Client: What surface of the target does this binder cover?

Consultant: Mostly a stretch of beta strands, with hydrophobic side chains flanked by acidic ones, plus neighbouring loops. The target is a 4'-phosphopantetheinyl transferase from Bacilli, possibly just one domain. Every structure and binding effect here is computed, and none is measured.

Client: The target sequence is: MVEEAIELLKQQTGIATKAEDWGEESVTLGSYEVDPDTIPVGIELPSFVLATMYLYMANQQEFVVYFLEDSFTHQSIAKGLLVDGKLVWSAV

The starting binder, a nanobody, is: QVQLVESGGGLVRTGGSLRLSCAASGSVRSLLLIKWYRQAPGLQREWIATIFGSNFYDYASSVEGRFTGSRENEETVYLYLNNLEPEDTAVYYCEVSLILRPKHYWGQGTQVTVSS

In silico complex, binder last:
Amino acid sequence: MVEEAIELLKQQTGIATKAEDWGEESVTLGSYEVDPDTIPVGIELPSFVLATMYLYMANQQEFVVYFLEDSFTHQSIAKGLLVDGKLVWSAV
Amino acid sequence: QVQLVESGGGLVRTGGSLRLSCAASGSVRSLLLIKWYRQAPGLQREWIATIFGSNFYDYASSVEGRFTGSRENEETVYLYLNNLEPEDTAVYYCEVSLILRPKHYWGQGTQVTVSS
Repeated sequence: MVEEAIELLKQQTGIATKAEDWGEESVTLGSYEVDPDTIPVGIELPSFVLATMYLYMANQQEFVVYFLEDSFTHQSIAKGLLVDGKLVWSAV
Repeated sequence: QVQLVESGGGLVRTGGSLRLSCAASGSVRSLLLIKWYRQAPGLQREWIATIFGSNFYDYASSVEGRFTGSRENEETVYLYLNNLEPEDTAVYYCEVSLILRPKHYWGQGTQVTVSS
């Protein structure tokens, strides 16, 4: 949820934010639509994933916290932080 | 692949309004992260607006209160330009990022000219 994104951004960057600072959107993606450079190395994606993404903008920098899950089972797959589109932190 | 087309530019008098559109074609299930930029001749490209998903909108201070972003659907977003001034004269571009997906996409731009 957005509280997880707030904590993750704070832990990784020191930036404190509030829930209203964030945009949220979810989208179902086929595994072929996911750029391997944006997720942890070596994970195998199911055919369809649900991506929940949180956006924070500051000083013209773009921060995205994402959470991936299997779109059918809802099992957690990965999470990560993108800064200006580049993966800077991730976990399984 | 994804192709972006900006449209809606034109010539308008000071104080006038325009609606710009950024329309995508191809396999675009989401224009998820859209940024608007503008570039006047001889100047650097200036970020002016970000639209994320259905309900996040952020604007540069130079246009806040005058420009408004709107999502029409998954393939089209609008930027409403109100109370235009000669300083707003520029080519306006949209850029789409397909977060977690390959590469950013840019359109060819649409010219906005504001006469005094």

Numbering runs sequentially along each chain, with no antibody scheme. Each variant is built on the incumbent, the best design so far, and compared with it. What does R101K do?

Consultant: It is predicted to be helpful and becomes the incumbent. In CDR3, Lys101 rests against the target's Glu33 as arginine does. Both offer a positive charge to this acidic spot, so the contacts leave the gain unexplained.

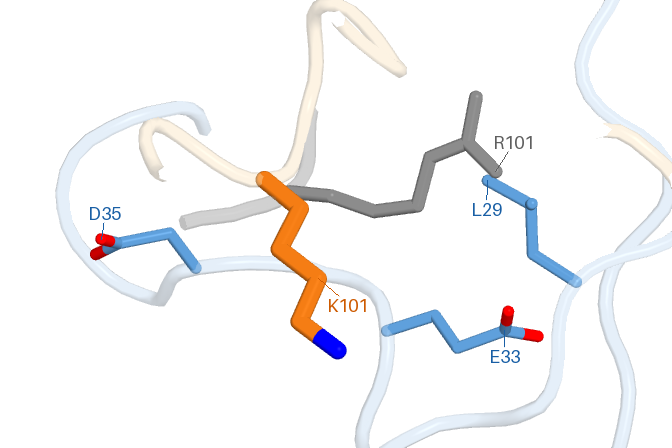
R101K near the target's Leu29, Glu33 and Asp35, with the old side chain gray, the new one orange and target residues blue. Only one of the repeated predictions is pictured each time, with dashes for its possible hydrogen bonds; the text counts only contacts that most of the models share.

Client: What about K35Y+F52H+N55D?

Consultant: Predicted binding is greatly reduced, with no reliable pose. The variant removes Lys35's salt bridge to the target's Glu62 and replaces Phe52, which lies across the target's Gly23, Glu24, Glu25, Met53 and Leu55. Asp55 also brings negative charge to a binder position near Glu24. Any of these could contribute.

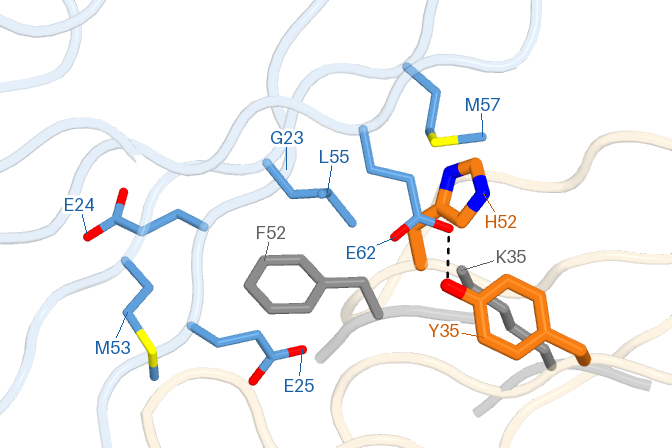
F52H and K35Y with the target's Gly23, Glu24, Glu25, Met53, Leu55 and Glu62.

Client: And S54Q+F56I+I99D?

Consultant: This is predicted to be very harmful, and no dependable complex emerges. The binder's Ser54 only grazes the target, but Phe56 covers the target's Gly23, Leu55 and Met57, and Ile99 meets its Met53 and Val64. Burying aspartate there is probably costly, though that replacement isn't isolated.

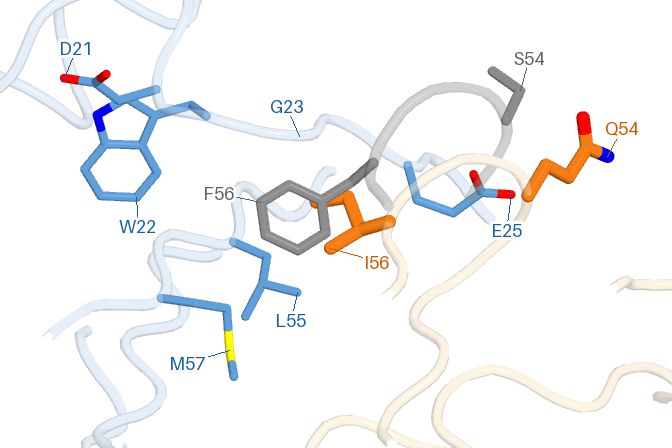
F56I and S54Q with the target's Gly23, Glu25, Leu55 and Met57.

Client: How does I34V fare?

Consultant: Predicted binding is essentially unchanged, so the incumbent stays. Neither side chain at this CDR1 position keeps contact with the target. The binder's Phe56 picks up the target's Trp22, without evident benefit.

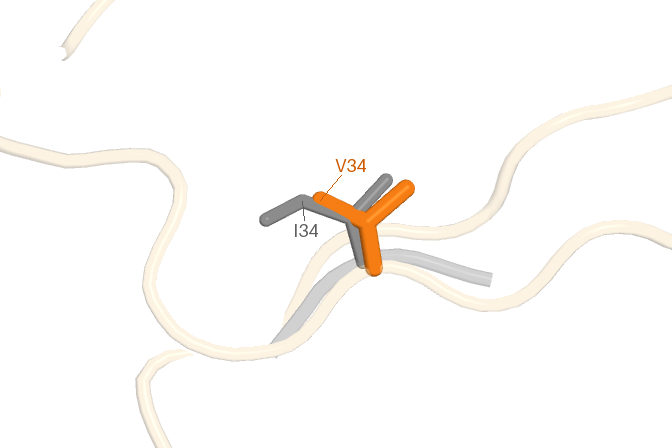
I34V, with no target residue close enough to draw.

Client: What happens with F52I?

Consultant: It is predicted to bind far more weakly, and its placement becomes uncertain. Isoleucine is hydrophobic too, so this CDR2 position seems to need more than that. A flat ring can lie over the target's Gly23 to Glu25 while reaching Leu55, which a branched chain probably cannot.

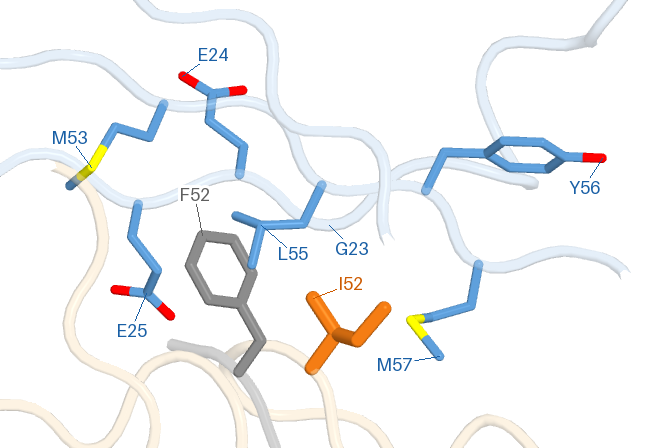
F52I with the target's Gly23, Glu24, Glu25, Met53 and Leu55.

Client: And V28G+D58E+I99V?

Consultant: Predicted binding is improved, and all three are carried forward. The longer Glu58 lies against the target's Met57, which aspartate only brushes. Val99 keeps the contacts with the target's Met53 and Val64, while binder position 28 stays off the interface. The binder's Leu33 also gains the target's Leu55, and framework Trp47 gains Met57 and Gln60. Broader packing may explain the result, but no single replacement can take credit.

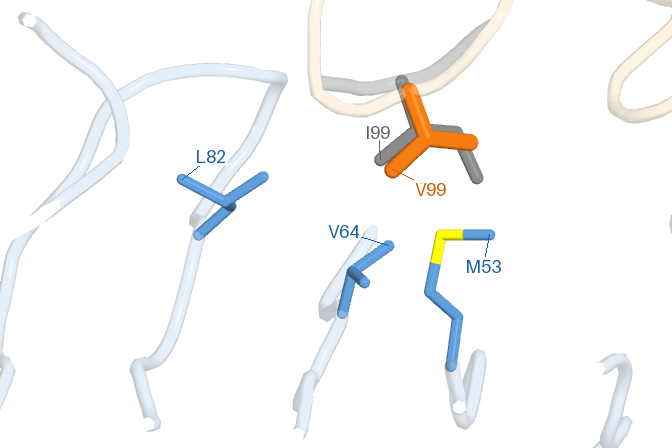
I99V with the target's Met53, Val64 and Leu82.

Client: What does F56L do?

Consultant: It is predicted to be harmful. Leucine in this CDR2 position still touches the target's Gly23 and Leu55 but loses Met57. The ring's longer reach, and perhaps its favorable contact with methionine sulfur, appears to matter.

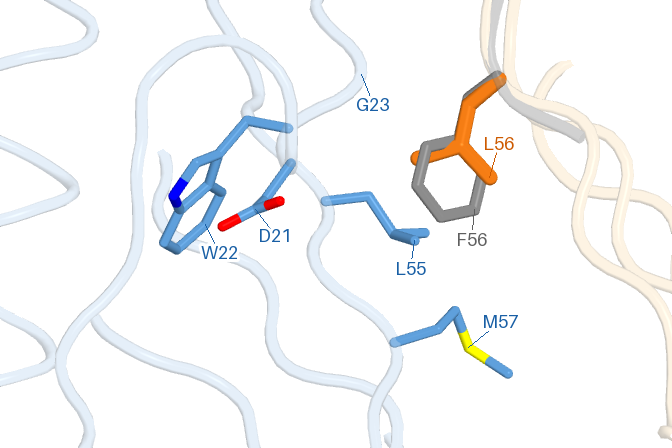
F56L with the target's Gly23, Leu55 and Met57.

Client: How about L100H?

Consultant: Predicted binding is sharply reduced. Leu100 nestles among the target's Leu29, Val34, Tyr66 and Leu68, with backbone hydrogen bonds to Asp35 and Thr38. Histidine retains only Leu29, and the binder's Leu33 loses the target's Leu55. A rigid, polar ring seems ill suited to this hydrophobic pocket.

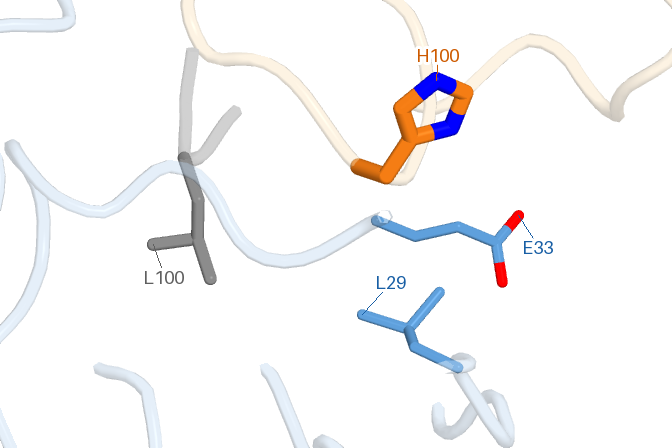
L100H with the target's Leu29 and Glu33, the old binder laid onto the new pose.

Client: And L32I+F56D+L100V?

Consultant: The variant is predicted to bind much more weakly and has no trustworthy pose. It reshapes Leu32, which contacts the target's Glu25 and Met53, swaps the binder's Phe56 for a charge, and shortens the side chain in the pocket. The last two are plausible causes, but their effects can't be separated.

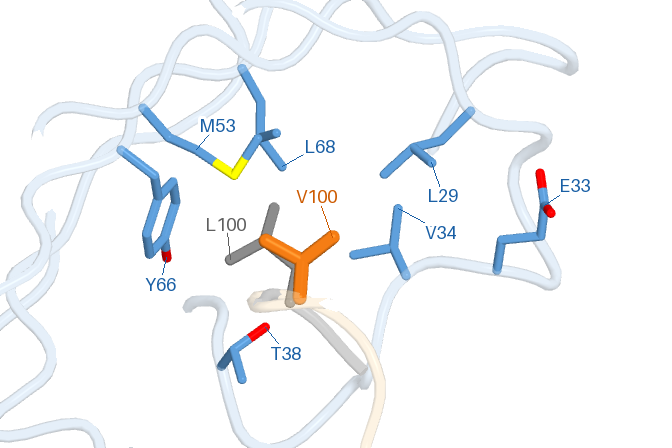
L100V with the target's Leu29, Val34, Thr38, Tyr66 and Leu68.

Client: What comes of L33T+G53R+V99R?

Consultant: Together they are predicted to be very harmful, leaving the pose unresolved. The binder gives up Leu33, which touches the target's Leu55, and gains bulk at Gly53, near the target's Glu25. Arg99 also puts a long, charged chain where valine meets the target's Met53 and Val64. Positive charge is apparently not enough, even on an acidic target.

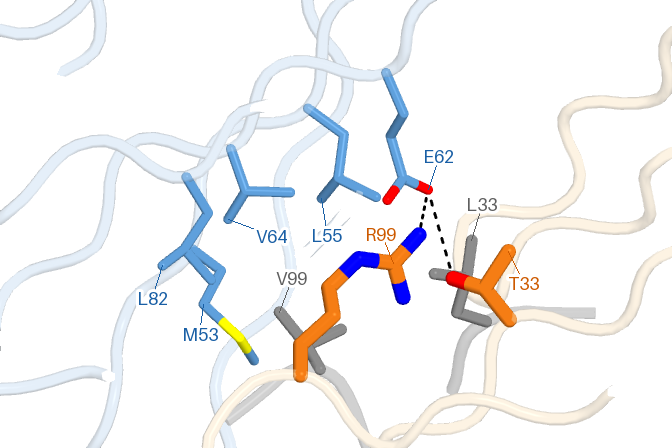
V99R and L33T with the target's Met53, Leu55, Glu62 and Val64.

Client: And G53I alone?

Consultant: Predicted binding is greatly reduced, with no convincing pose. The binder's Gly53 makes only glancing contact with the target's Glu25, yet a large side chain may not fit there, or may distort CDR2 next to Phe52.

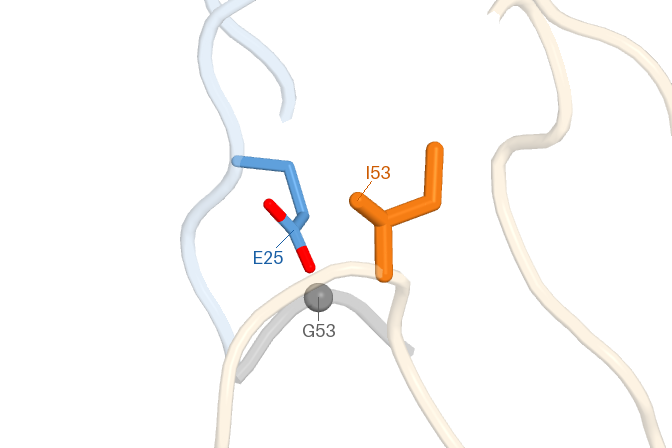
G53I beside the target's Glu25.

Client: What about L32Q+L98V+L100M?

Consultant: This variant is predicted to bind more tightly and becomes the incumbent. Met100 keeps the backbone bond to the target's Asp35 and contacts with Tyr66 and Leu68, trading Leu29, Val34 and a hydrogen bond to Thr38 for packing against Thr38 and Met53. Gln32 keeps the target's Glu25 but loses Met53, and Val98 has no lasting contact.

Elsewhere, Lys101 gains the target's Leu29 and a salt bridge to Glu33, and Phe56 gains the target's Tyr56. Leu33 and Phe52 lose their packing on the target's Leu55 and Met53, respectively. Flexible methionine may help CDR3 settle, but the gain belongs to the set.

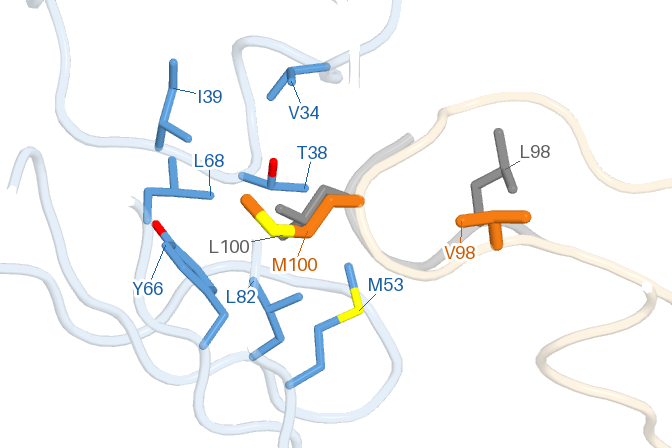
L100M and L98V with the target's Val34, Thr38, Met53, Tyr66 and Leu68.

Client: And L33R+K101Q+P102A?

Consultant: It is predicted to be harmless but no better, so it isn't kept. Arg33 forms a salt bridge with the target's Glu62, while Gln101 loses the one to Glu33 but retains the packing. Ala102 touches the target's Asp35 as proline does. One bridge may offset the other.

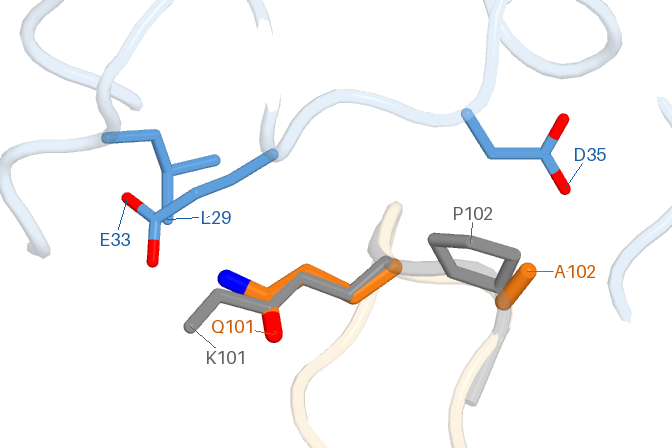
K101Q and P102A with the target's Leu29, Glu33 and Asp35.

Client: How does Q32L+S97R+P102A fare?

Consultant: Predicted binding is strongly reduced. Arg97 gains a salt bridge to the target's Glu62, and Ala102 a backbone hydrogen bond to Asp35. However, Leu32 only skims the target's Glu25, Met100 loses the target's Thr38 and Met53 while gaining Leu29, and Phe56 trades the target's Tyr56 for Trp22. The new polar bonds apparently don't compensate for the disturbed packing.

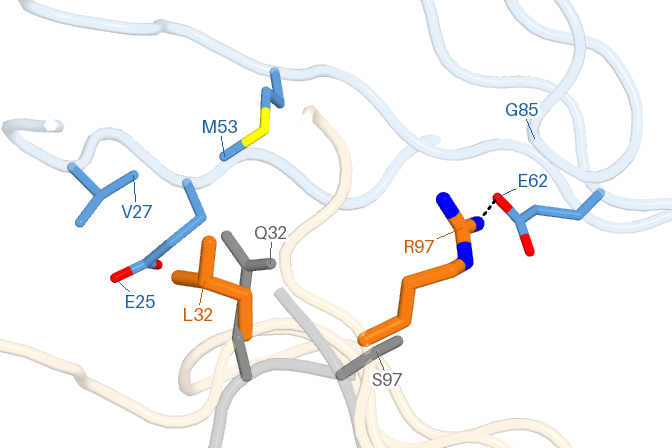
Q32L and S97R with the target's Glu25, Val27, Met53 and Glu62.

Client: What about L33G+F52L+E58D?

Consultant: It is predicted to bind far more weakly, in a shifted pose. Leu52 leaves the target's Gly23 to Glu25 and lies against Leu55, Tyr56, Met57 and Glu62. Asp58 still reaches the target's Met57, and Gly33 hardly contacts anything. Lys35 loses its salt bridge, and Trp47 loses Met57. Removing the ring may let the binder slide, though the other replacements could contribute.

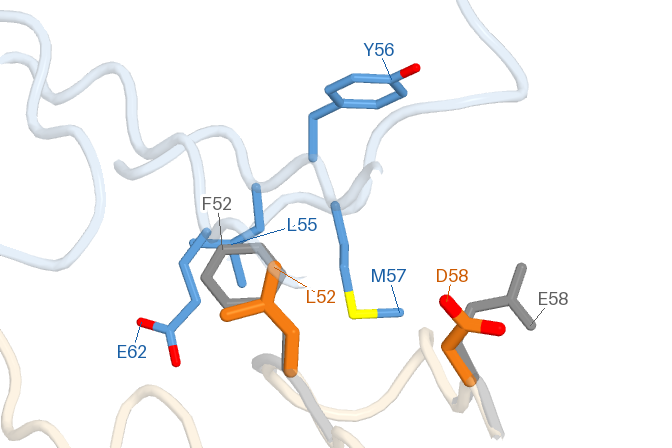
F52L and E58D with the target's Leu55, Tyr56, Met57 and Glu62, the old binder laid onto the new pose.

Client: And T50Y+F52Y+G53Y?

Consultant: The combination is predicted to be very harmful, with no credible pose. Three tyrosines probably crowd CDR2, where Thr50 already touches the target's Met57 and Gly53 seems to need to stay small. Whether Tyr52 alone would be tolerated is unknown.

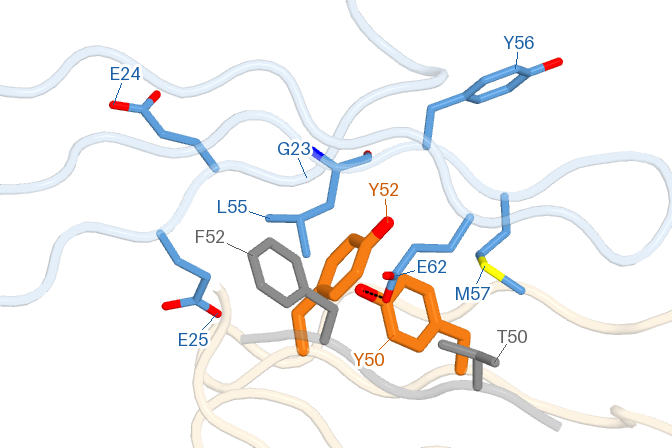
F52Y and T50Y with the target's Gly23, Glu24, Glu25, Leu55 and Met57.

Client: What does F52S do?

Consultant: Predicted binding is drastically reduced, and the complex can't be placed reliably. Serine is presumably too small to cover the target's Gly23 to Glu25 and Leu55, consistent with a need for the ring.

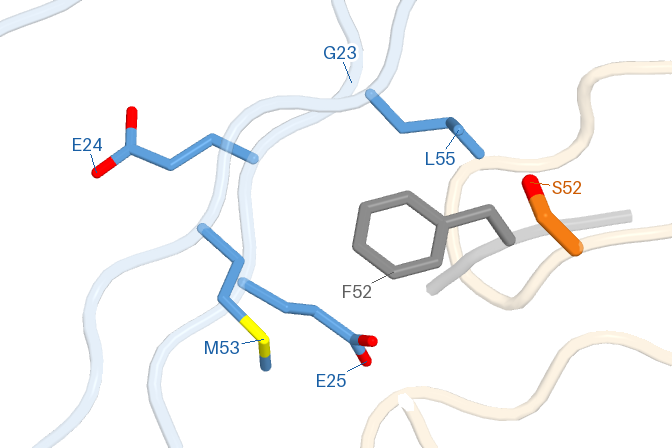
F52S with the target's Gly23, Glu24, Glu25 and Leu55.

Client: And Q32L+F52L+K101S?

Consultant: This is predicted to bind much more weakly. Leu52 again abandons the target's Gly23 to Glu25 for Met57 and Glu62. Ser101 exchanges packing and a salt bridge for a hydrogen bond to the backbone of the target's Glu33. Leu32 regains the target's Met53, but the binder's Trp47, Phe56 and Met100 each lose a contact. The missing ring is a likely contributor.

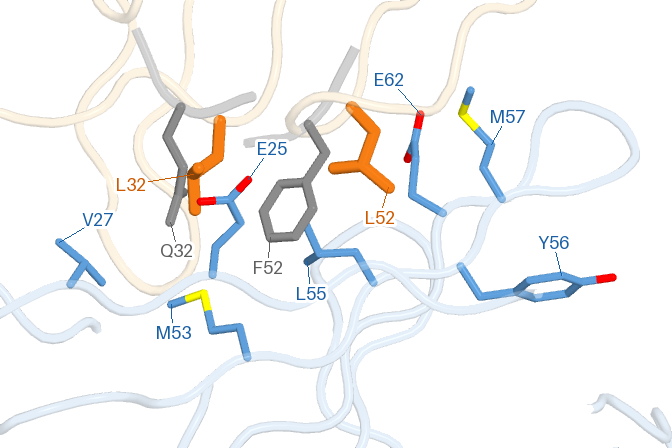
F52L and Q32L with the target's Glu25, Met53, Leu55, Met57 and Glu62.

Client: Which design is best overall?

Consultant: The one carrying V28G+L32Q+D58E+L98V+I99V+L100M+R101K. It is predicted to bind far more tightly than the starting nanobody, with a confidently modelled interface.

Its sequence is: QVQLVESGGGLVRTGGSLRLSCAASGSGRSLQLIKWYRQAPGLQREWIATIFGSNFYEYASSVEGRFTGSRENEETVYLYLNNLEPEDTAVYYCEVSVVMKPKHYWGQGTQVTVSS

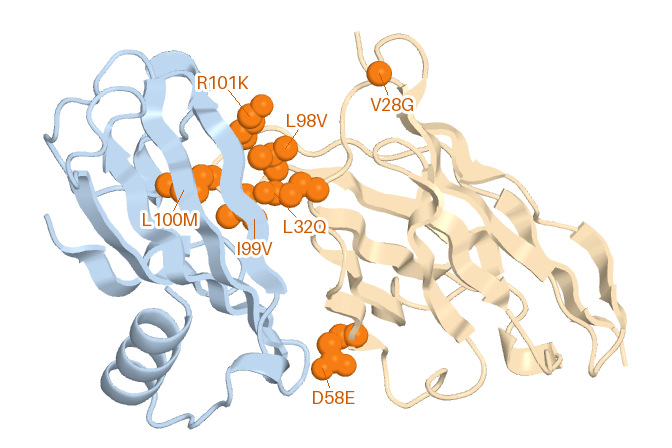
The final complex, with the target pale blue, the binder pale orange and side chains that differ from the start as orange spheres.

Client: So what does this target want from a binder?

Consultant: In CDR2, the predictions favor phenylalanine at 52, over the target's Gly23 to Glu25 and Leu55, and at 56, reaching Met57, with glycine kept at 53. The binder's Trp47, Thr50 and Glu58 complete the packing around Met57.

In CDR3, they favor a compact hydrophobic residue at 99, against the target's Met53 and Val64, and methionine or leucine at 100, beside Tyr66 and Leu68 with its backbone bonded to Asp35. Lysines at binder positions 35 and 101 pair with the target's Glu62 and Glu33, although an extra salt bridge guarantees nothing.

They argue against smaller side chains at binder positions 52 and 56, bulk at 53, histidine at 100 and, less certainly, charge at 99.